# Design review: a minibinder for an archaeal DUF424 domain-containing protein

Target sequence: MILTERQTPKGLLVSVCDRNVLGETFENGDVSITVTEEFYGGEEADESEVAATLARASVANLVGERAVALAIERGHVDETNVLDIDGTPHAQFLRM

Starting binder, 92 residues: SRFKKIILIIIAFLAELLGKGSKKYKKAKKVLEKAAADYVNFAKENSDPDARKAEIRKQLKILADYFKKNFSGSLLYQTLNMLRLIKFKYVN

This is the structural model for those sequences.
Amino acid sequence: MILTERQTPKGLLVSVCDRNVLGETFENGDVSITVTEEFYGGEEADESEVAATLARASVANLVGERAVALAIERGHVDETNVLDIDGTPHAQFLRM
Amino acid sequence: SRFKKIILIIIAFLAELLGKGSKKYKKAKKVLEKAAADYVNFAKENSDPDARKAEIRKQLKILADYFKKNFSGSLLYQTLNMLRLIKFKYVN
């Protein structure tokens, strides 16, 4: 998985995507997402490192089967809040 | 308040995505700050939890209408999804 983090005065912004979706655009007529290198082009990380970083995130954006599945498994994302865009799952969470 | 804290996080997200110097960011920041301020002022005078939930719903609709008018593509989707998550947690 590709892990990006950015520290801001208001908290940690985290982006996670599966390697195979980086640089791709997915559309389903109503919505569109582009998995840009600028926003998702961080470092390769294993599941343990990604999980630890998500636990510290104030905002997370996740694209791909592995990235979204990990966030659900760790209790950050409710399955009913996952959006399927052209066969690719996308989720967000805000630490509230 | 928790609502204000989340609005500030959304502002930080937009700053990273759009750049602090962009006109789109600056305009969105003003609208988001007003929503947070209006909620805070409402909550100072209203302690009823149901009234506070209704005010959050009102502010979320104002923000959603702004994003629909002014954003498109991935930006529109991501910002509307953030508002949906707030509604899910606070209003429902």
């Amino acid at each position: 998985m590709i892990l990006t983090e950015r520290q801001t005065p208001k908290g940690l912004l985290v982006s996670v995507c599966d390697r195979n979706v980086l640089g791709e655009t997915f559309e389903n007529g109503d919505v569109s997402i582009t998995v840009t290198e600028e926003f998702y082009g961080g470092e390769e990380a294993d599941e343990s490192e990604v999980a630890a970083t998500l636990a510290r995130a104030s905002v997370a954006n996740l694209v791909g089967e592995r990235a979204v599945a990990l966030a659900i498994e760790r209790g950050h994302v409710d399955e009913t809040n996952v959006l399927d865009i052209d066969g690719t799952p996308h989720a967000q969470f805000l630490r509230m | 308040s928790r609502f204000k804290k989340i609005i500030l996080i959304i502002i930080a997200f937009l700053a990273e995505l759009l750049g602090k110097g962009s006109k789109k960011y600056k305009k969105a920041k003003k609208v988001l700050e007003k929503a947070a301020a209006d909620y805070v002022n409402f909550a100072k005078e209203n302690s009823d939890p149901d009234a506070r939930k209704a005010e959050i719903r009102k502010q979320l609709k104002i923000l959603a209408d702004y994003f629909k008018k002014n954003f498109s593509g991935s930006l529109l989707y991501q910002t509307l999804n953030m508002l949906r998550l707030i509604k899910f947690k606070y209003v429902n």

The site consists largely of target strands, with adjoining helices and loops. Binder helix 1 lies against target R6, T8, K10, L13, F39, V59 and M96, while helix 4 meets target V31, T34, N81, L83, I85, H90, Q92, L94 and M96. Nothing here was measured; all structures and effects on binding are computed.

Each design mutates the current lead, initially the starting binder. Residues belong to the binder unless marked as the target's.

## 1. S74L

S74, on helix 4, hydrogen-bonds to the backbone of target T34. Leucine is predicted to impair binding severely, and the complex cannot be modelled reliably. It cannot make that bond, and its bulk may also crowd the strand.

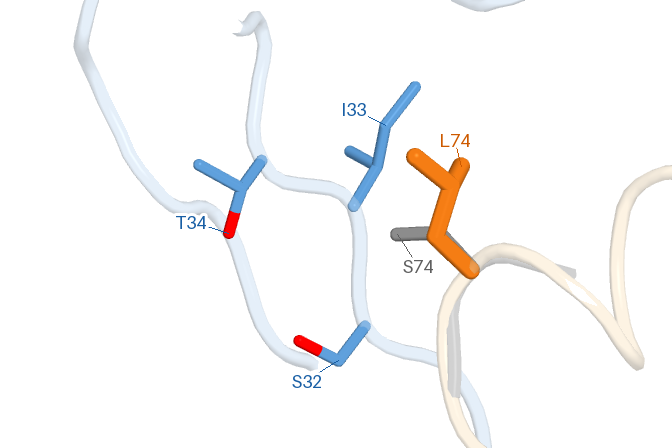
S74L beside target S32, I33 and T34, with the old side chain gray, the new one orange and target residues blue. Each close-up shows one of several predicted models, with close polar atoms joined by dashes; the text goes by what most predictions agree on, which may be fewer bonds.

## 2. A12I+E16D+R84V

On helix 1, A12 touches target K10, and E16 contacts target T8 and L13 while forming a salt bridge with target R6. R84, on helix 4, hydrogen-bonds to target N81. Predicted affinity falls sharply, leaving the binder's placement uncertain. The shorter aspartate may miss the salt bridge, though any of the three could be responsible.

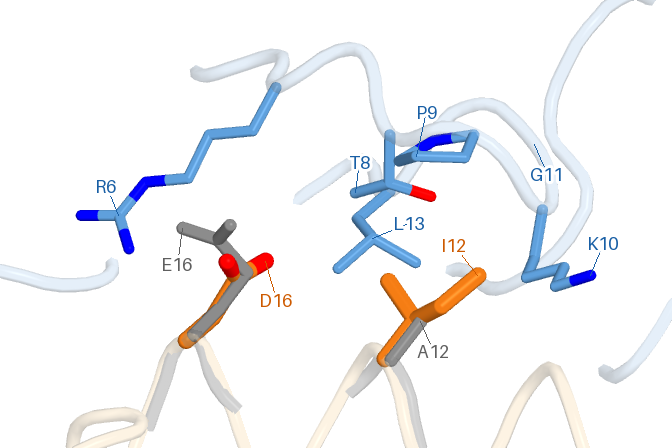
E16D and A12I, overlaid on the earlier pose, near target R6, T8, K10 and L13.

## 3. G73H+Y77F

Loop residue G73 grazes target S32. Y77, on helix 4, nestles against target V31, L83, I85 and H90, hydrogen-bonding to the histidine. The pair is expected to hurt badly and yields no dependable complex. Losing the tyrosine hydroxyl or the glycine's backbone freedom could explain this.

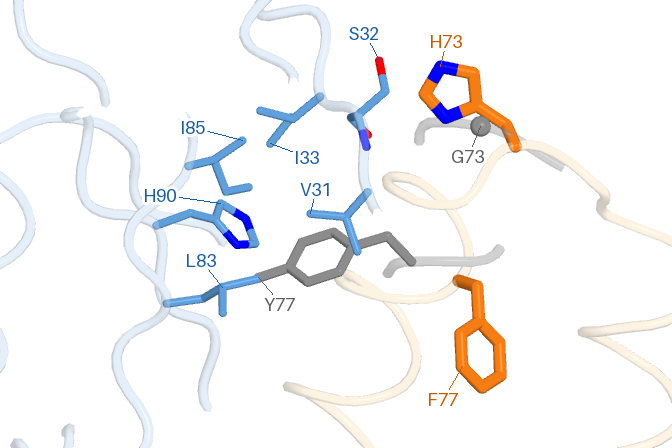
Y77F and G73H, overlaid on the earlier pose, near target V31, S32 and H90.

## 4. L8Q+Y77I

L8, on helix 1, rests against target K10, while Y77 occupies the largely hydrophobic patch around target H90. Predicted affinity drops steeply, with no clear binding mode. Isoleucine probably cannot match the ring's reach, although its effect is not separated from that of L8Q.

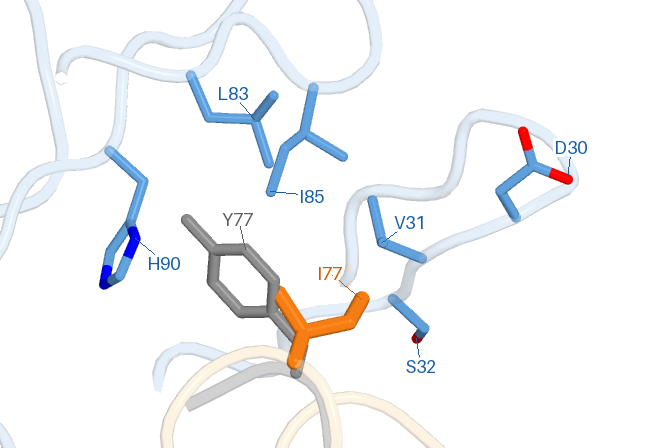
Y77I, overlaid on the earlier pose, among target V31, L83, I85 and H90.

## 5. Y77H

Here Y77 changes alone, with its hydrophobic contacts and its bond to target H90 at stake. Histidine is predicted to impair binding greatly, and the binder cannot be placed with confidence. A smaller, more polar ring apparently cannot stand in for tyrosine.

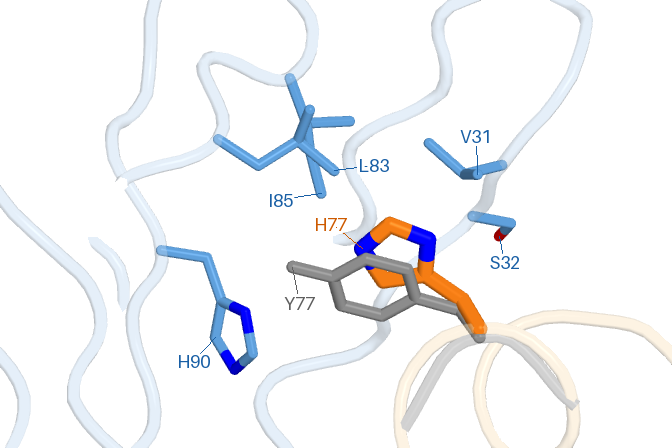
Y77H, overlaid on the earlier pose, among target V31, L83, I85 and H90.

## 6. I9L+F88Q

I9, on helix 1, contacts target V59, and F88, on helix 4, only brushes target D78 and N81. Predicted affinity rises substantially, making this the current lead. L9 reaches target K10, S58 and V59, Q88 hydrogen-bonds to target N81, and M82 gains contact with target Q92. Leucine's branching may fit better, and an amide plausibly suits a polar neighbor, but neither mutation is tested alone.

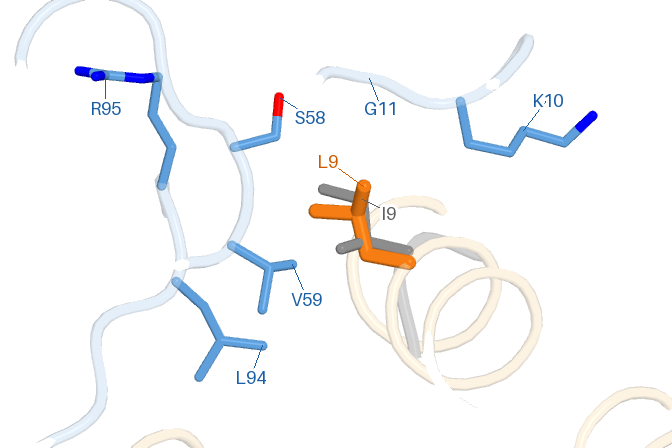
I9L beside target K10, S58, V59 and L94.

## 7. L85V+Y90F

On helix 4, L85 lies against target N81, Q92 and L94, and Y90 against target M96. These mutations are expected to hurt considerably. V85 keeps only target L94, and F90 scarcely reaches target M96. A12 also loses target T8, and M82 loses target Q92. The smaller side chains probably loosen the packing.

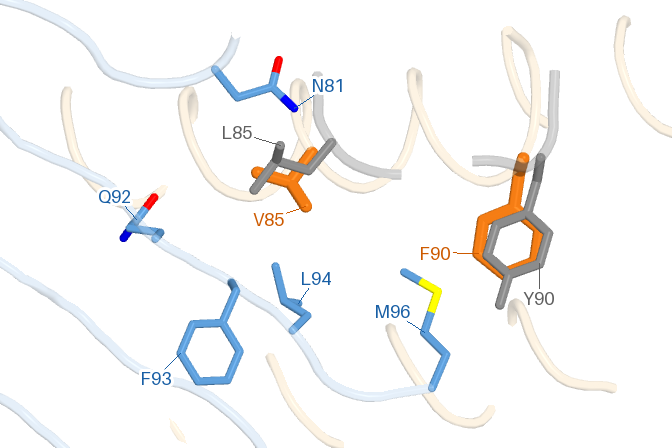
L85V and Y90F near target N81, Q92, L94 and M96.

## 8. F13Y+M82N+I86Y

F13, on helix 1, meets target F39. On helix 4, M82 contacts target Q92 and L94, and I86 skims target M96. The combination is predicted to impair binding heavily, and no reliable arrangement emerges. Added polarity at 13 or 82, or added bulk at 86, could each disturb a hydrophobic contact.

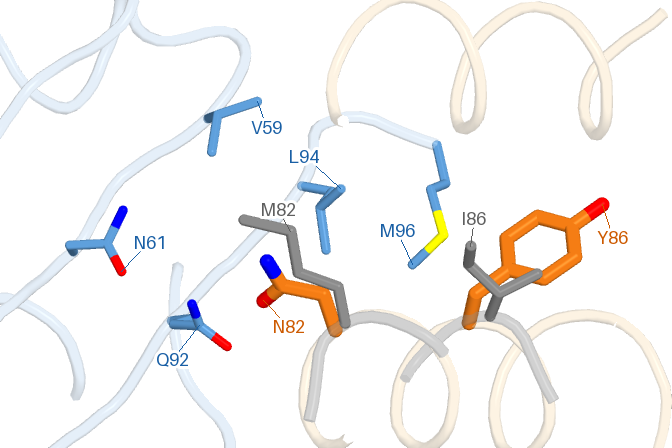
M82N and I86Y, overlaid on the earlier pose, near target Q92, L94 and M96.

## 9. L8D

L8 touches target K10 but offers nothing to its positive charge. Aspartate is predicted to improve binding and joins the current lead. D8 keeps the contact and adds a salt bridge to that lysine, the likely source of the gain.

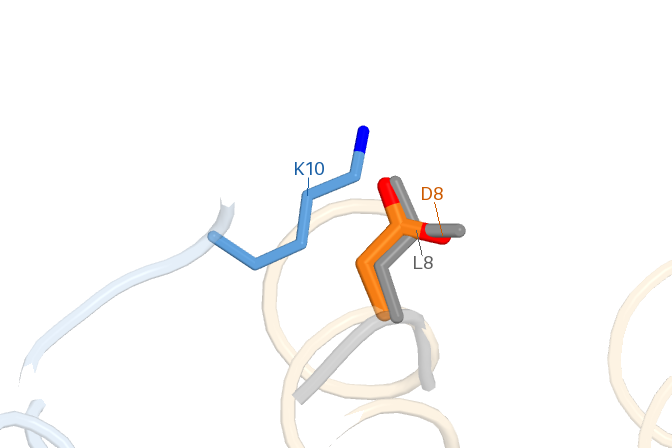
L8D beside target K10.

## 10. F13L

F13 sets its aromatic ring against target F39. With leucine, predicted affinity falls. The new side chain still touches target F39, and I86 gains target L94, but E16, M82 and L85 lose target L13, Q92 and L94, respectively. The larger ring may help seat both helices.

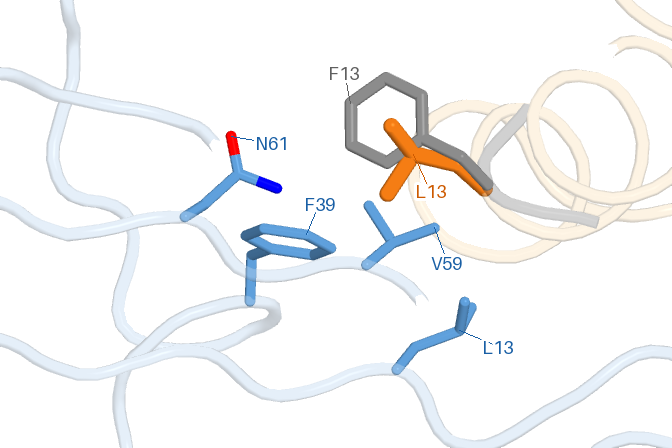
F13L among target L13, F39, V59 and N61.

## 11. Y77I+K89V

Y77 covers the patch around target H90, and K89, late in helix 4, leans on target M96. A large loss of affinity is predicted, with the docking unresolved. Both designs containing Y77I fare similarly, which points to the missing tyrosine without excluding a cost from K89V.

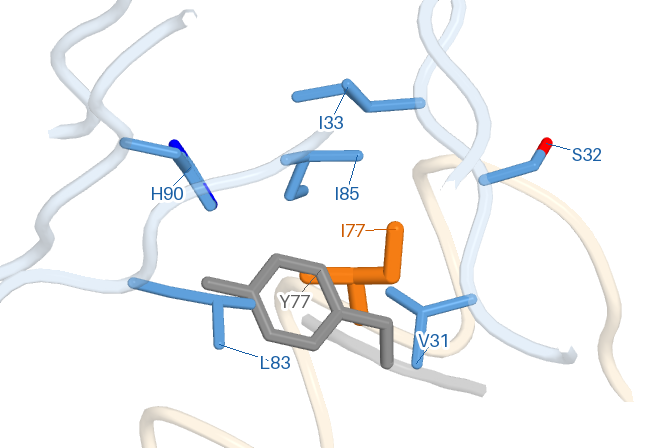
Y77I among target V31, L83, I85 and H90.

## 12. F13D+L85N

F13 contacts target F39, while L85 spans target N81, Q92 and L94. The change is expected to hurt severely, and its modelled complex is unreliable. Both replacements remove hydrophobic surface, and burying an aspartate beside an aromatic ring is likely to be costly.

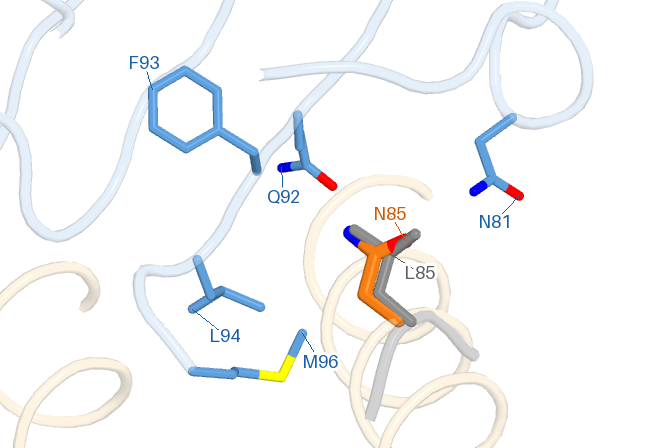
L85N, overlaid on the earlier pose, near target N81, Q92 and L94.

## 13. I86Y+K89R

I86 lightly touches target L94 and M96, and K89 rests on that methionine. Predicted affinity falls a long way. Y86 now presses against target M96, while R89 only grazes target L94. Helix 1 gains contacts, but S74, Y77 and M82 lose target I33, I85 and Q92, respectively. Extra bulk may lever helix 4 out of position.

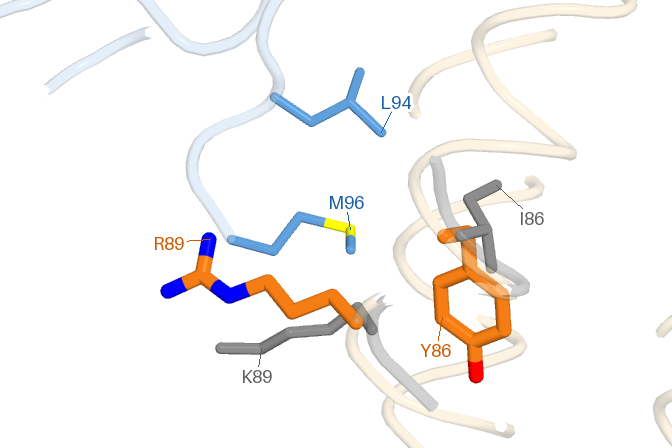
I86Y and K89R beside target L94 and M96.

## 14. N81E

The binder's N81, on helix 4, hydrogen-bonds to target Q92. Glutamate is predicted to impair binding. E81 makes only marginal contact with target N81 and Q92, although Q78 gains a hydrogen bond to target N61 and contact with target Q92. A longer, charged side chain that cannot donate a hydrogen bond seems a poor substitute for the amide.

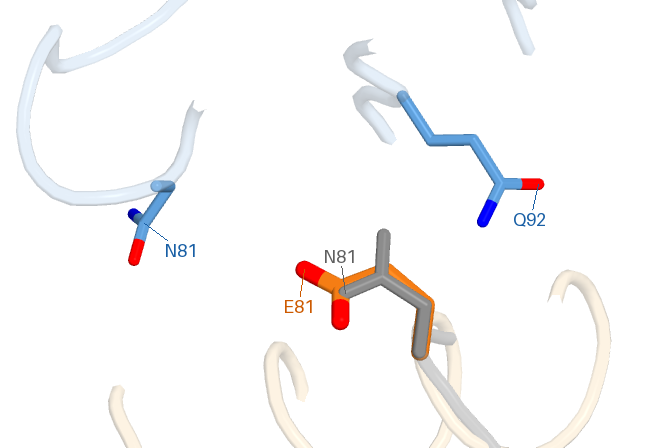
N81E beside target N81 and Q92.

## 15. F13A+L85Y

F13 adjoins target F39, and L85 sits among target N81, Q92 and L94. Together the mutations are expected to hurt greatly, and they give no trustworthy pose. Alanine may leave a gap under one helix while tyrosine crowds the other.

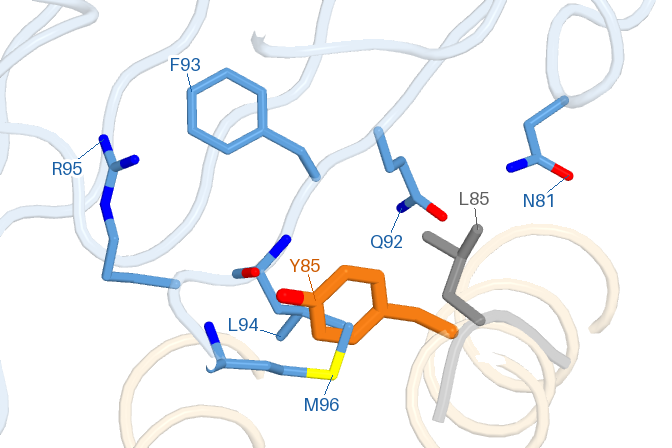
L85Y, overlaid on the earlier pose, near target N81, Q92 and L94.

## 16. R84V

R84 reaches out to hydrogen-bond with target N81. Valine lowers predicted affinity. V84 makes no lasting contact, and S74, L85 and Y90 lose target I33, L94 and M96, respectively. A12 gains target K10 and Q78 gains target Q92, apparently too little to offset the lost bond and packing.

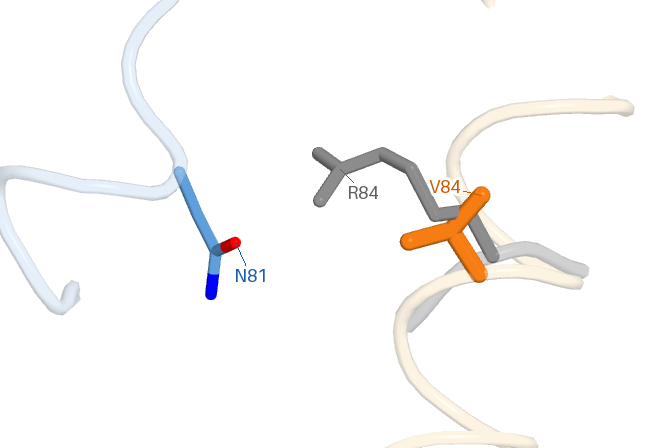
R84V beside target N81.

## 17. K5R+I6G+Y90L

K5, on helix 1, has no consistent partner, while its neighbor I6 and the helix 4 residue Y90 both touch target M96. The set is expected to help and becomes the current lead. R5 hydrogen-bonds to target S58 and the backbone of target K10 and R95, and lies along target M96. L90 keeps that methionine contact, which G6 nearly gives up, and nearby packing shifts. Arginine's several hydrogen-bond donors offer a plausible explanation, but no design isolates their effect.

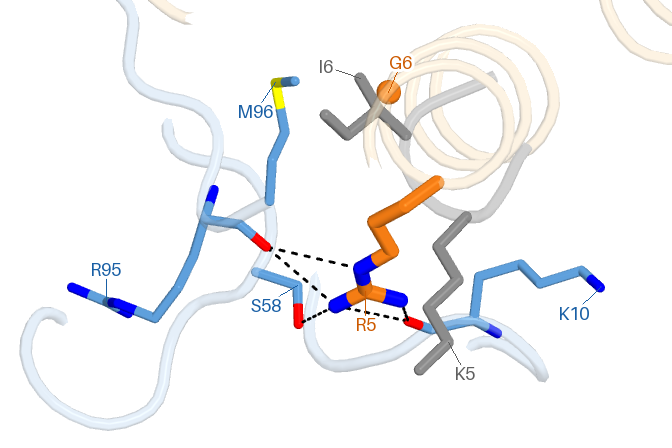
K5R and I6G near target K10, S58, R95 and M96.

## What this target wants

The best design overall is design 17, which carries K5R+I6G+L8D+I9L+F88Q+Y90L and is predicted to bind far better than the start.

Final sequence: SRFKRGIDLIIAFLAELLGKGSKKYKKAKKVLEKAAADYVNFAKENSDPDARKAEIRKQLKILADYFKKNFSGSLLYQTLNMLRLIKQKLVN

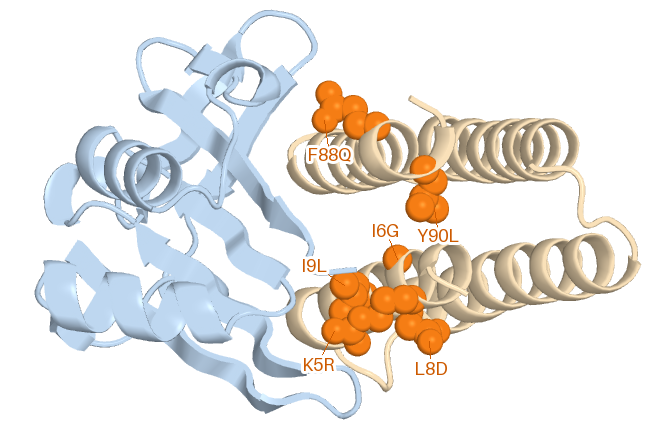
The final complex, with the target pale blue, the binder pale orange and side chains that differ from the start as orange spheres.

On helix 1, the predictions favor aspartate at 8, opposite target K10, and phenylalanine at 13, against target F39. Arginine at 5, leucine at 9 and glutamate at 16, which pairs with target R6, also appear favored, though only on the evidence of combined mutations.

On helix 4, single mutations support serine at 74 against the backbone of target T34, tyrosine at 77 in the patch around target H90, asparagine at 81 facing target Q92, and arginine at 84 facing target N81. Combined mutations suggest glutamine at 88 and medium-sized hydrophobic side chains at 82, 85, 86 and 90, covering target Q92, L94 and M96.

The predictions disfavor leucine at 74, glutamate at 81, valine at 84 and every tested design that replaces F13, Y77 or L85, as well as both containing I86Y. A new contact is not enough by itself: several designs gain one yet lose predicted affinity as packing slips elsewhere.